# A minibinder at the surface of a bacterial amidase

The surface this binder covers on a bacterial N-acetylmuramoyl-L-alanine amidase is built mostly from loops, with a short stretch of helix at one side. It offers exposed aromatic rings, a few positive charges and backbone groups available for hydrogen bonding.

Target sequence: METNLSFRSLSNRTKTTALVLHHAQHNTWNVYDIHNFHKNEKGWSGIGYHFFITKNGKIYRGRPERCVGAHCLGHNGYTIGICAQGNFMVEKMPYSQKLALINLCGYLCSKYTIKAIKGHKDLIATDCPGTHYPLSEIKHSALHQTFNSTTYTIKPGDTLWAISRKFNTTVTELKLKNNLKSNIIYPNQILKI

Starting binder, 63 residues: MPFFTPEKEKLIKELVRKYRNSPGFKRKIEKIAKEDGVSNKVVLESAAMLPDKELEKLIKKLS

The predicted pose of the binder on its target:
Amino acid sequence: METNLSFRSLSNRTKTTALVLHHAQHNTWNVYDIHNFHKNEKGWSGIGYHFFITKNGKIYRGRPERCVGAHCLGHNGYTIGICAQGNFMVEKMPYSQKLALINLCGYLCSKYTIKAIKGHKDLIATDCPGTHYPLSEIKHSALHQTFNSTTYTIKPGDTLWAISRKFNTTVTELKLKNNLKSNIIYPNQILKI
Amino acid sequence: MPFFTPEKEKLIKELVRKYRNSPGFKRKIEKIAKEDGVSNKVVLESAAMLPDKELEKLIKKLS
Repeated sequence: METNLSFRSLSNRTKTTALVLHHAQHNTWNVYDIHNFHKNEKGWSGIGYHFFITKNGKIYRGRPERCVGAHCLGHNGYTIGICAQGNFMVEKMPYSQKLALINLCGYLCSKYTIKAIKGHKDLIATDCPGTHYPLSEIKHSALHQTFNSTTYTIKPGDTLWAISRKFNTTVTELKLKNNLKSNIIYPNQILKI
Repeated sequence: MPFFTPEKEKLIKELVRKYRNSPGFKRKIEKIAKEDGVSNKVVLESAAMLPDKELEKLIKKLS
């Protein structure tokens, strides 16, 4: 979702080669709460993250996407910061929030030459984004997505019929979408859903 | 509504105080900024958003 946030003095990022995943470490703060606190109470530029994802999976813009963030000490010059609402030291991520993060990361990977998706703790000595944050799942799922489709990696024992039931579609639709000439599928084959 | 605890506010005040008043501390902040290709303000902003224990460690490390 677009936001109507104003910022003090920002500079543009010259390259974007990594995404950094964060948690808010507060289960109720929204993007406006963080932005207003940074800007109005501390005289800072405003929210340091570029994107904020709520527990119900809504995506808010924070700091303008092309601008240098203020989210990862020593690593703001080349990164986009993505913050999830919640404290994942103590709670588990809702499914809709996880899906929104995967989709956003996949979109950004298609838009930029992203070399890495990292947790804050991978770059700085911190517990962020929290021990319960599904970092590996989001990273791997986003890197295997295309912008235009949901994909599924075929496992041993899968059939097109079983997969079609799983995703509420048909064998015919799957074959058409994937340009398949037969019902034969192989483990690790990637299907567009 | 306050978004920082009183403990966090103390740490942020100490961070700013050392940046303003300690040339050695300021030079270490400037080095981080130069290496990242960002302003000193961005470095301070991102440091202030660290968890309390990590901000405290940073202040001690740079002191």

All structures and binding effects here are computed, and none comes from an experiment.

The binder starts with Phe3, Phe4 and Glu9 against the target's helix, and Asp36 hydrogen-bonded to the backbone of target residues 75 to 77. Its third helix lies across the target's Trp44, Ala70 and Leu73, and its fourth reaches Ala125. Each mutant is compared with the parent, meaning the best design so far.

## The loop after helix 2 and the face of helix 3

Gly37→Asn + Val38→Ser sends computed binding sharply up. The binder's Val38 packed against the target's Val68 and Asn76, whereas the smaller serine only grazes Val68, and Asn37 brushes Val68 and Gly77. Next door, the binder's Asp36 gains a backbone-to-backbone hydrogen bond with the target's Gly77, and Phe4 reaches target Trp44. The altered loop may let Asp36 sit better, though neither substitution can be credited alone. Both pass into the new parent.

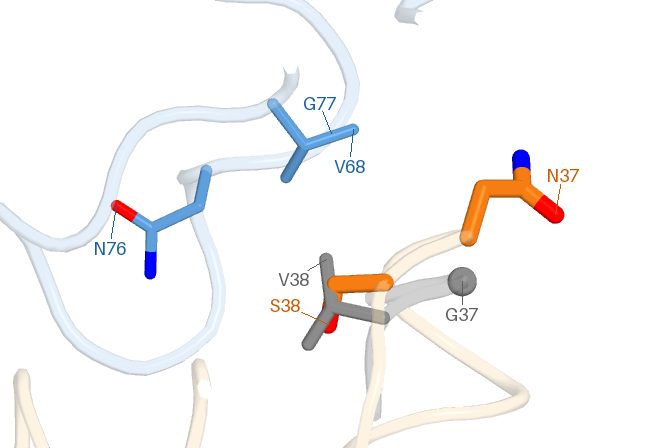
Val38→Ser and Gly37→Asn beside target Val68, Asn76 and Gly77, with old side chains gray, new ones orange and target residues blue. In every panel, a dashed line is a polar contact in that particular model; the text follows the consensus of the predictions, so the two can differ.

With Lys41→Gly + Ser46→Val + Glu54→Asp, computed binding drops steeply. The mutant has no reliable placement on the target, so only the old contacts can guide us. Lys41 lay against the target's Trp44 and Ser45, Glu54 against Ala125, and Ser46 against Ala70 and Leu73 while hydrogen-bonding to Asn76. Valine cannot make that bond, and glycine may loosen the helix.

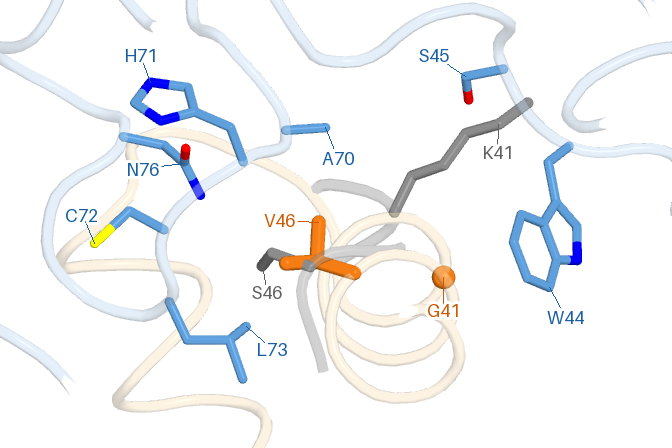
Ser46→Val and Lys41→Gly, with target Trp44, Ser45, Ala70, Leu73 and Asn76.

Glu30→Gln + Asn40→Asp + Asp52→Glu leaves computed binding about level. None of these binder positions touches the target steadily, before or after. The binder's Met49 picks up target Trp44 without evident benefit, and the parent stays.

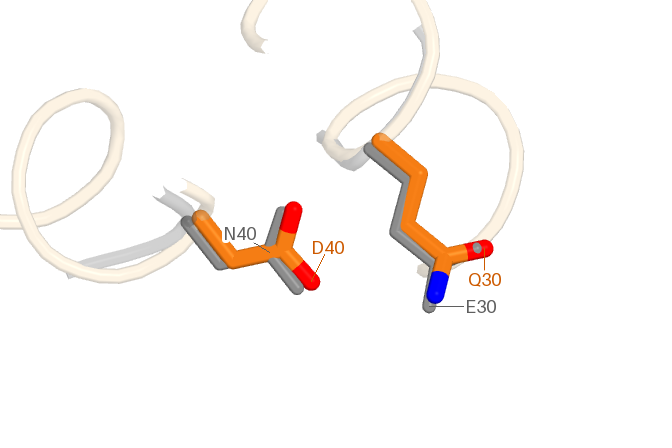
Glu30→Gln and Asn40→Asp, with no target residue near enough to draw.

For Ser22→Asn + Asn40→Asp + Lys41→Pro, computed binding is again essentially unchanged. Positions 22 and 40 stay clear of the target, and proline gives up the lysine's packing on Trp44 and Ser45. The binder's Met49 trades target His38 for Trp44, and Ser46 slips off Ala70. The lysine's contacts therefore look dispensable, but the mutant is not kept.

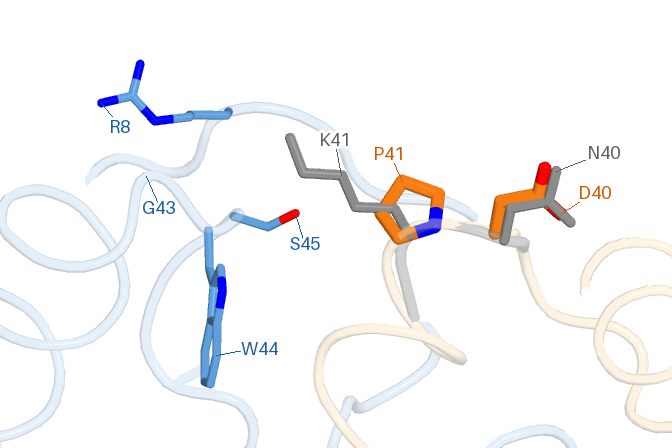
Lys41→Pro and Asn40→Asp near target Gly43, Trp44 and Ser45.

Glu45→Leu + Leu50→Ile takes computed binding far down. No dependable pose emerges. In the parent, Glu45 packs on the target's Trp44 and Ala70, hydrogen-bonds to both the backbone and side chain of Ser45, and forms a salt bridge with Arg63. Leucine can offer only the packing, which makes it the likelier cause, although isoleucine could also disturb position 50's contact with target Leu73.

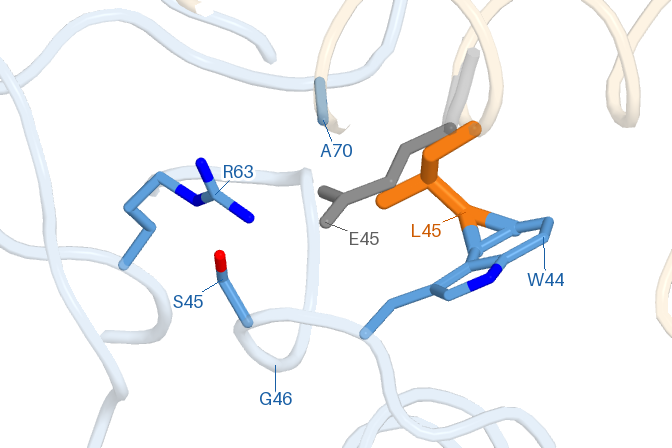
Glu45→Leu among target Trp44, Ser45, Arg63 and Ala70.

## The flanks and the binder's own helices

Pro51→Ser + Glu54→Phe lowers computed binding greatly. Phenylalanine extends the glutamate's contact with target Ala125 to Thr126 and Asp127, but serine loses the proline's packing on Thr126 and merely skims Gln25. Other hydrophobic contacts appear, while the binder's Glu45 loses its bond to the Ser45 side chain and Phe4 leaves Trp44. My reading is that the binder shifts, and the added packing does not make up for it.

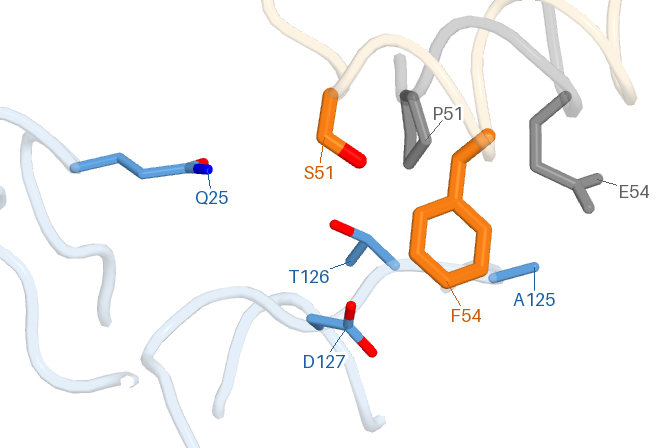
Glu54→Phe and Pro51→Ser with target Gln25, Ala125, Thr126 and Asp127.

Computed binding falls a long way with Glu9→Asp + Glu54→Arg. Aspartate keeps the salt bridge to the target's Lys42, and arginine still rests on Ala125. The only loss is binder Phe4's contact with Trp44, so the contacts do little to explain a fall this large.

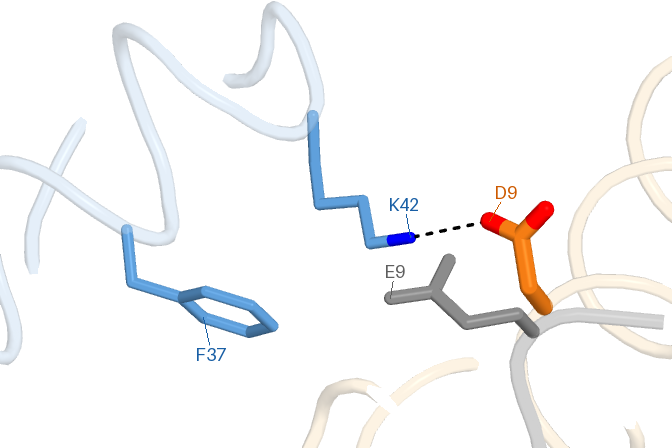
Glu9→Asp beside target Phe37 and Lys42.

Leu15→Phe + Glu30→Gln + Asp52→Glu moves computed binding up. None of these residues makes steady contact, yet the binder's Lys41 gains a hydrogen bond to target Ser45 and Met49 settles on Trp44. The substitutions at 30 and 52 were neutral alongside Asn40→Asp, so either Phe15 helps, perhaps through the binder's own packing, or Asp40 had masked a gain. This mutant becomes the parent.

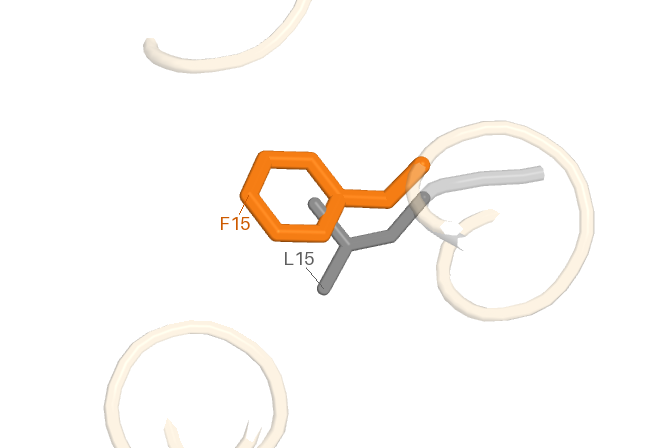
Leu15→Phe, with no target residue close enough to be shown.

## Around the start of helix 3

Ser38→Thr + Lys41→Glu + Glu56→Lys brings computed binding down heavily. Threonine restores the packing on target Val68 and Asn76 that valine once had, and Asp36 loses its backbone-to-backbone bond with Gly77. That bond is thus missing with both β-branched residues at 38, which suggests they hold the loop in a less favorable position. Glu41 still hydrogen-bonds to target Ser45 and Lys56 makes no steady contact, but either charge reversal could contribute.

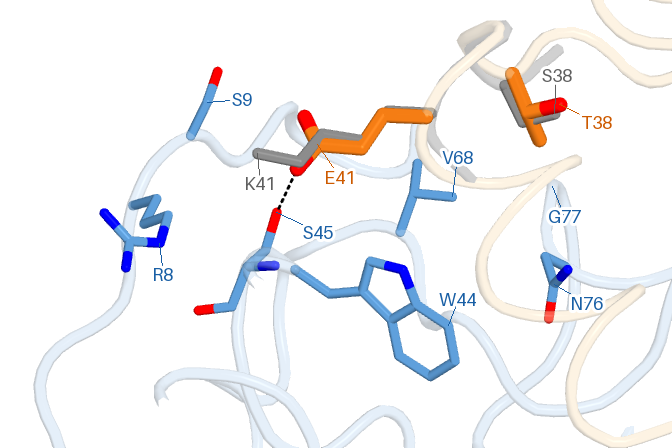
Lys41→Glu and Ser38→Thr, with target Trp44, Ser45, Val68, Asn76 and Gly77.

Under Ser22→Asn + Lys41→Pro + Glu56→Lys, computed binding goes up. Proline gives up the hydrogen bond to target Ser45 and stays only lightly in touch with it, while the binder's Phe3 gains Gln25. Positions 22 and 56 remain off the interface. Proline often suits the first turn of a helix, but the same substitutions at 22 and 41 were neutral with Asp40 in an earlier parent, so the source of the gain is uncertain. All three are carried forward.

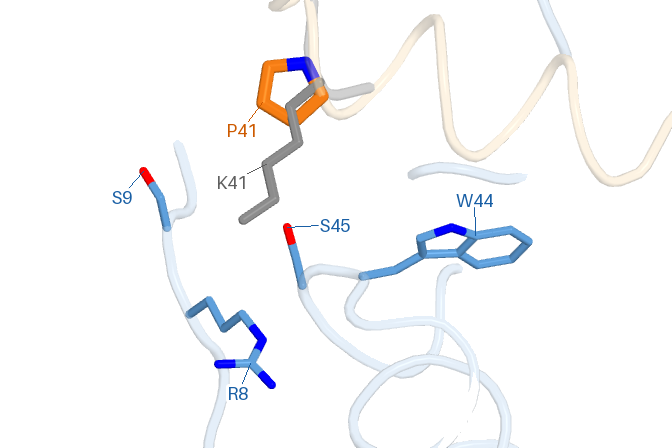
Lys41→Pro near target Trp44 and Ser45.

## The middle of the interface and the loop beyond it

Glu45→Ile + Glu54→Leu cuts computed binding severely. The model finds no convincing way to dock it. Like leucine before it, isoleucine at 45 cannot bond to target Ser45 or pair with Arg63. The simultaneous change beside target Ala125 may add to the damage.

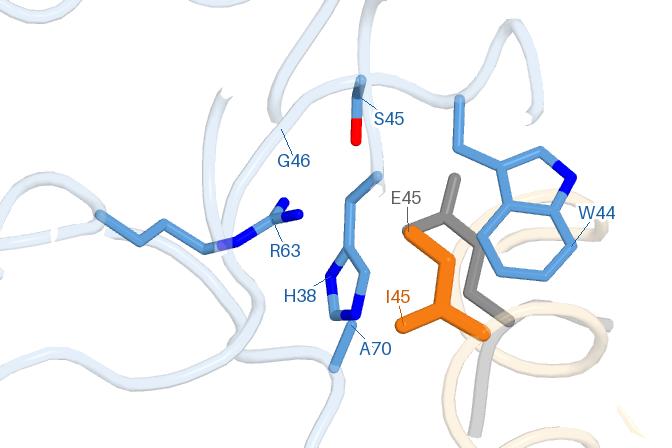
Glu45→Ile with target His38, Trp44, Ser45, Arg63 and Ala70.

Computed binding goes far down for Phe15→Leu + Asn40→Glu + Pro51→Ser. Serine again loses the proline's contact with target Thr126, and it probably makes the loop more flexible. Positions 15 and 40 have no steady contacts, but undoing Phe15 or adding a negative charge at 40 could matter too.

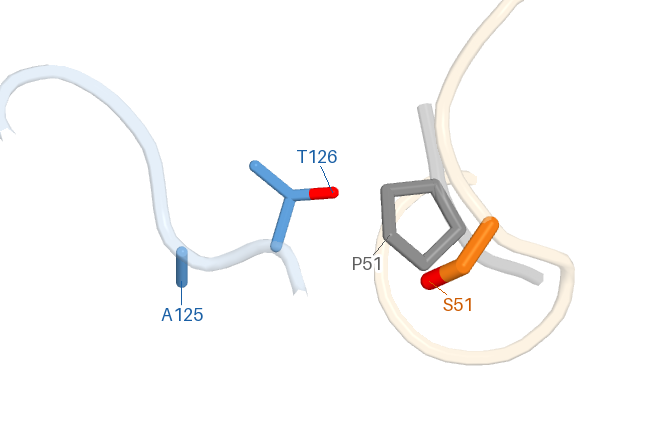
Pro51→Ser beside target Ala125 and Thr126.

Glu9→Arg + Ser46→Glu + Pro51→Ile produces a large fall in computed binding. Its pose is too uncertain to read. Arginine would face the like charge of target Lys42, glutamate would crowd the serine's place by Leu73 and Asn76, and isoleucine replaces the ring that lay on Thr126. Any of these might be enough.

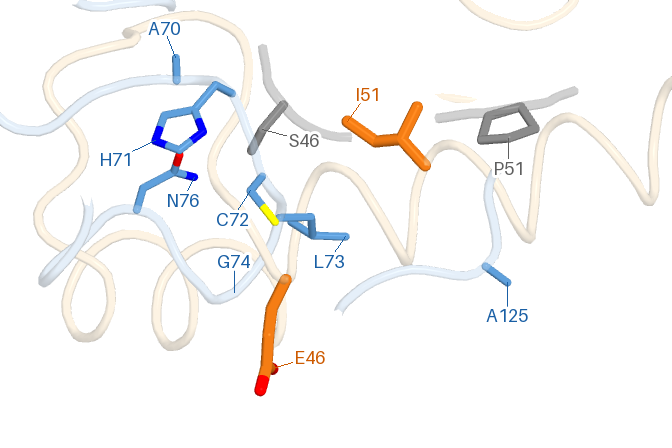
Ser46→Glu and Pro51→Ile, laid onto the earlier design's pose, with target Ala70, Leu73, Asn76 and Ala125.

## The N-terminal contacts and their neighbors

With Phe4→Tyr + Glu45→Arg + Ser46→Thr, computed binding goes down by a wide margin. Tyrosine keeps target Lys42 but loses Phe37. Arg45 packs on Trp44 and Ala70 and bonds to the Gly46 backbone, but it abandons Ser45 and brings a positive charge close to Arg63. Thr46 packs along target residues 70 to 73, yet loses the bond to Asn76 despite its hydroxyl. The new packing seems a poor exchange for these polar contacts.

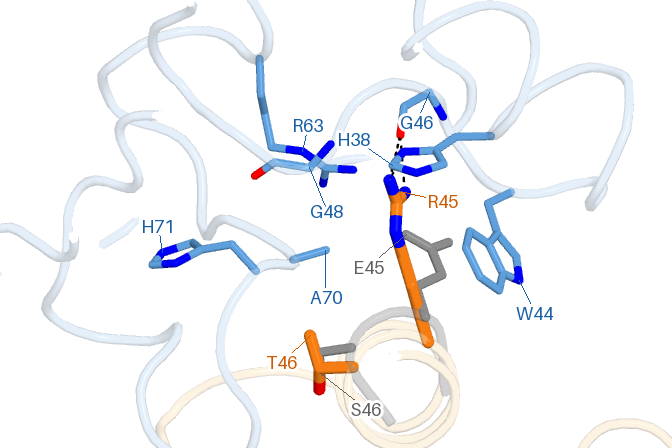
Glu45→Arg and Ser46→Thr among target Trp44, Gly46, Arg63, Ala70 and His71.

Phe4→Trp + Glu9→Asp + Leu58→Lys drives computed binding steeply down. No trustworthy complex is predicted. Tryptophan may be too bulky for the phenylalanine's place against target Phe37 and Lys42. Aspartate has already shown it can reach Lys42, though in another much poorer mutant, and Leu58, only just touching target Leu73, may matter more to the binder's own fold.

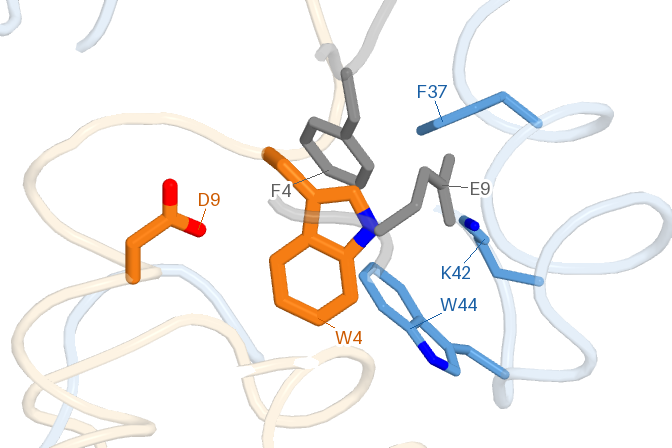
Phe4→Trp and Glu9→Asp, laid onto the earlier design's pose, beside target Phe37, Lys42 and Trp44.

Phe4→Ile + Glu9→Asn + Leu58→Pro also leaves computed binding far below the parent's. Again the pose is unresolved. The mutant removes both the ring against target Phe37 and the charge paired with Lys42, and a proline within helix 4 probably distorts it.

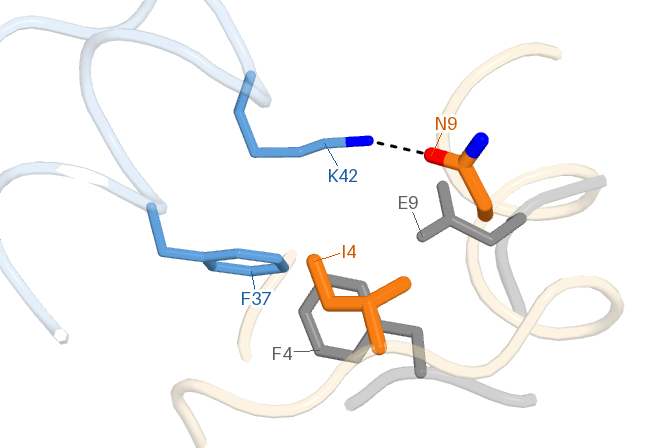
Phe4→Ile and Glu9→Asn next to target Phe37 and Lys42.

## The resulting complex

The best design carries Leu15→Phe + Ser22→Asn + Glu30→Gln + Gly37→Asn + Val38→Ser + Lys41→Pro + Asp52→Glu + Glu56→Lys. Its computed binding is far above the starting binder's, and its interface is predicted with confidence.

Final sequence: MPFFTPEKEKLIKEFVRKYRNNPGFKRKIQKIAKEDNSSNPVVLESAAMLPEKELKKLIKKLS

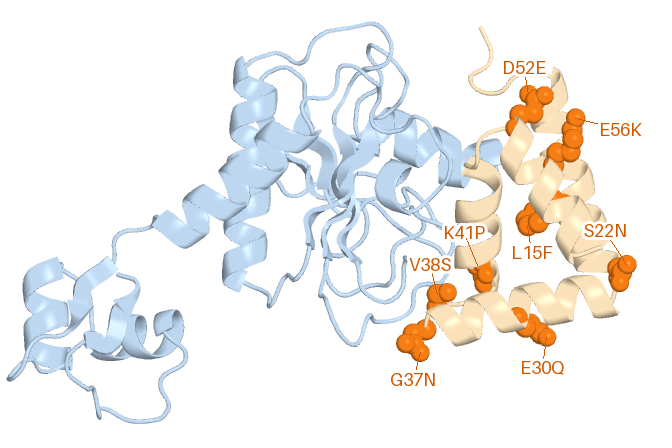
The whole final complex, with the target pale blue, the binder pale orange and side chains that differ from the start as orange spheres.

## What this target wants

The predictions favor a polar center. Binder position 45 should be a glutamate, meeting the target's Ser45 and Arg63, and position 46 a small serine bonded to Asn76. Asp36 holds the backbone of target residues 75 to 77, apparently best with Asn37 and an unbranched Ser38 beside it.

Around this center, the favored design lays Phe3 and Phe4 against the target's Phe37 and pairs Glu9 with Lys42. Binder Val42 covers Val68 and Ala70, Ala48 and Met49 cover Trp44, and Ala47 and Leu50 cover Leu73. Pro51 and Glu54 rest on Thr126 and Ala125.

The predictions argue against hydrophobic or positive residues at 45, anything larger than serine at 46, β-branching at 38, and replacing Phe4, Glu9, Pro51 or Glu54. Each of these changes came with others, so the individual assignments are inferences. The computed gains came from changes at the rim and away from the interface, with the central contacts kept in place.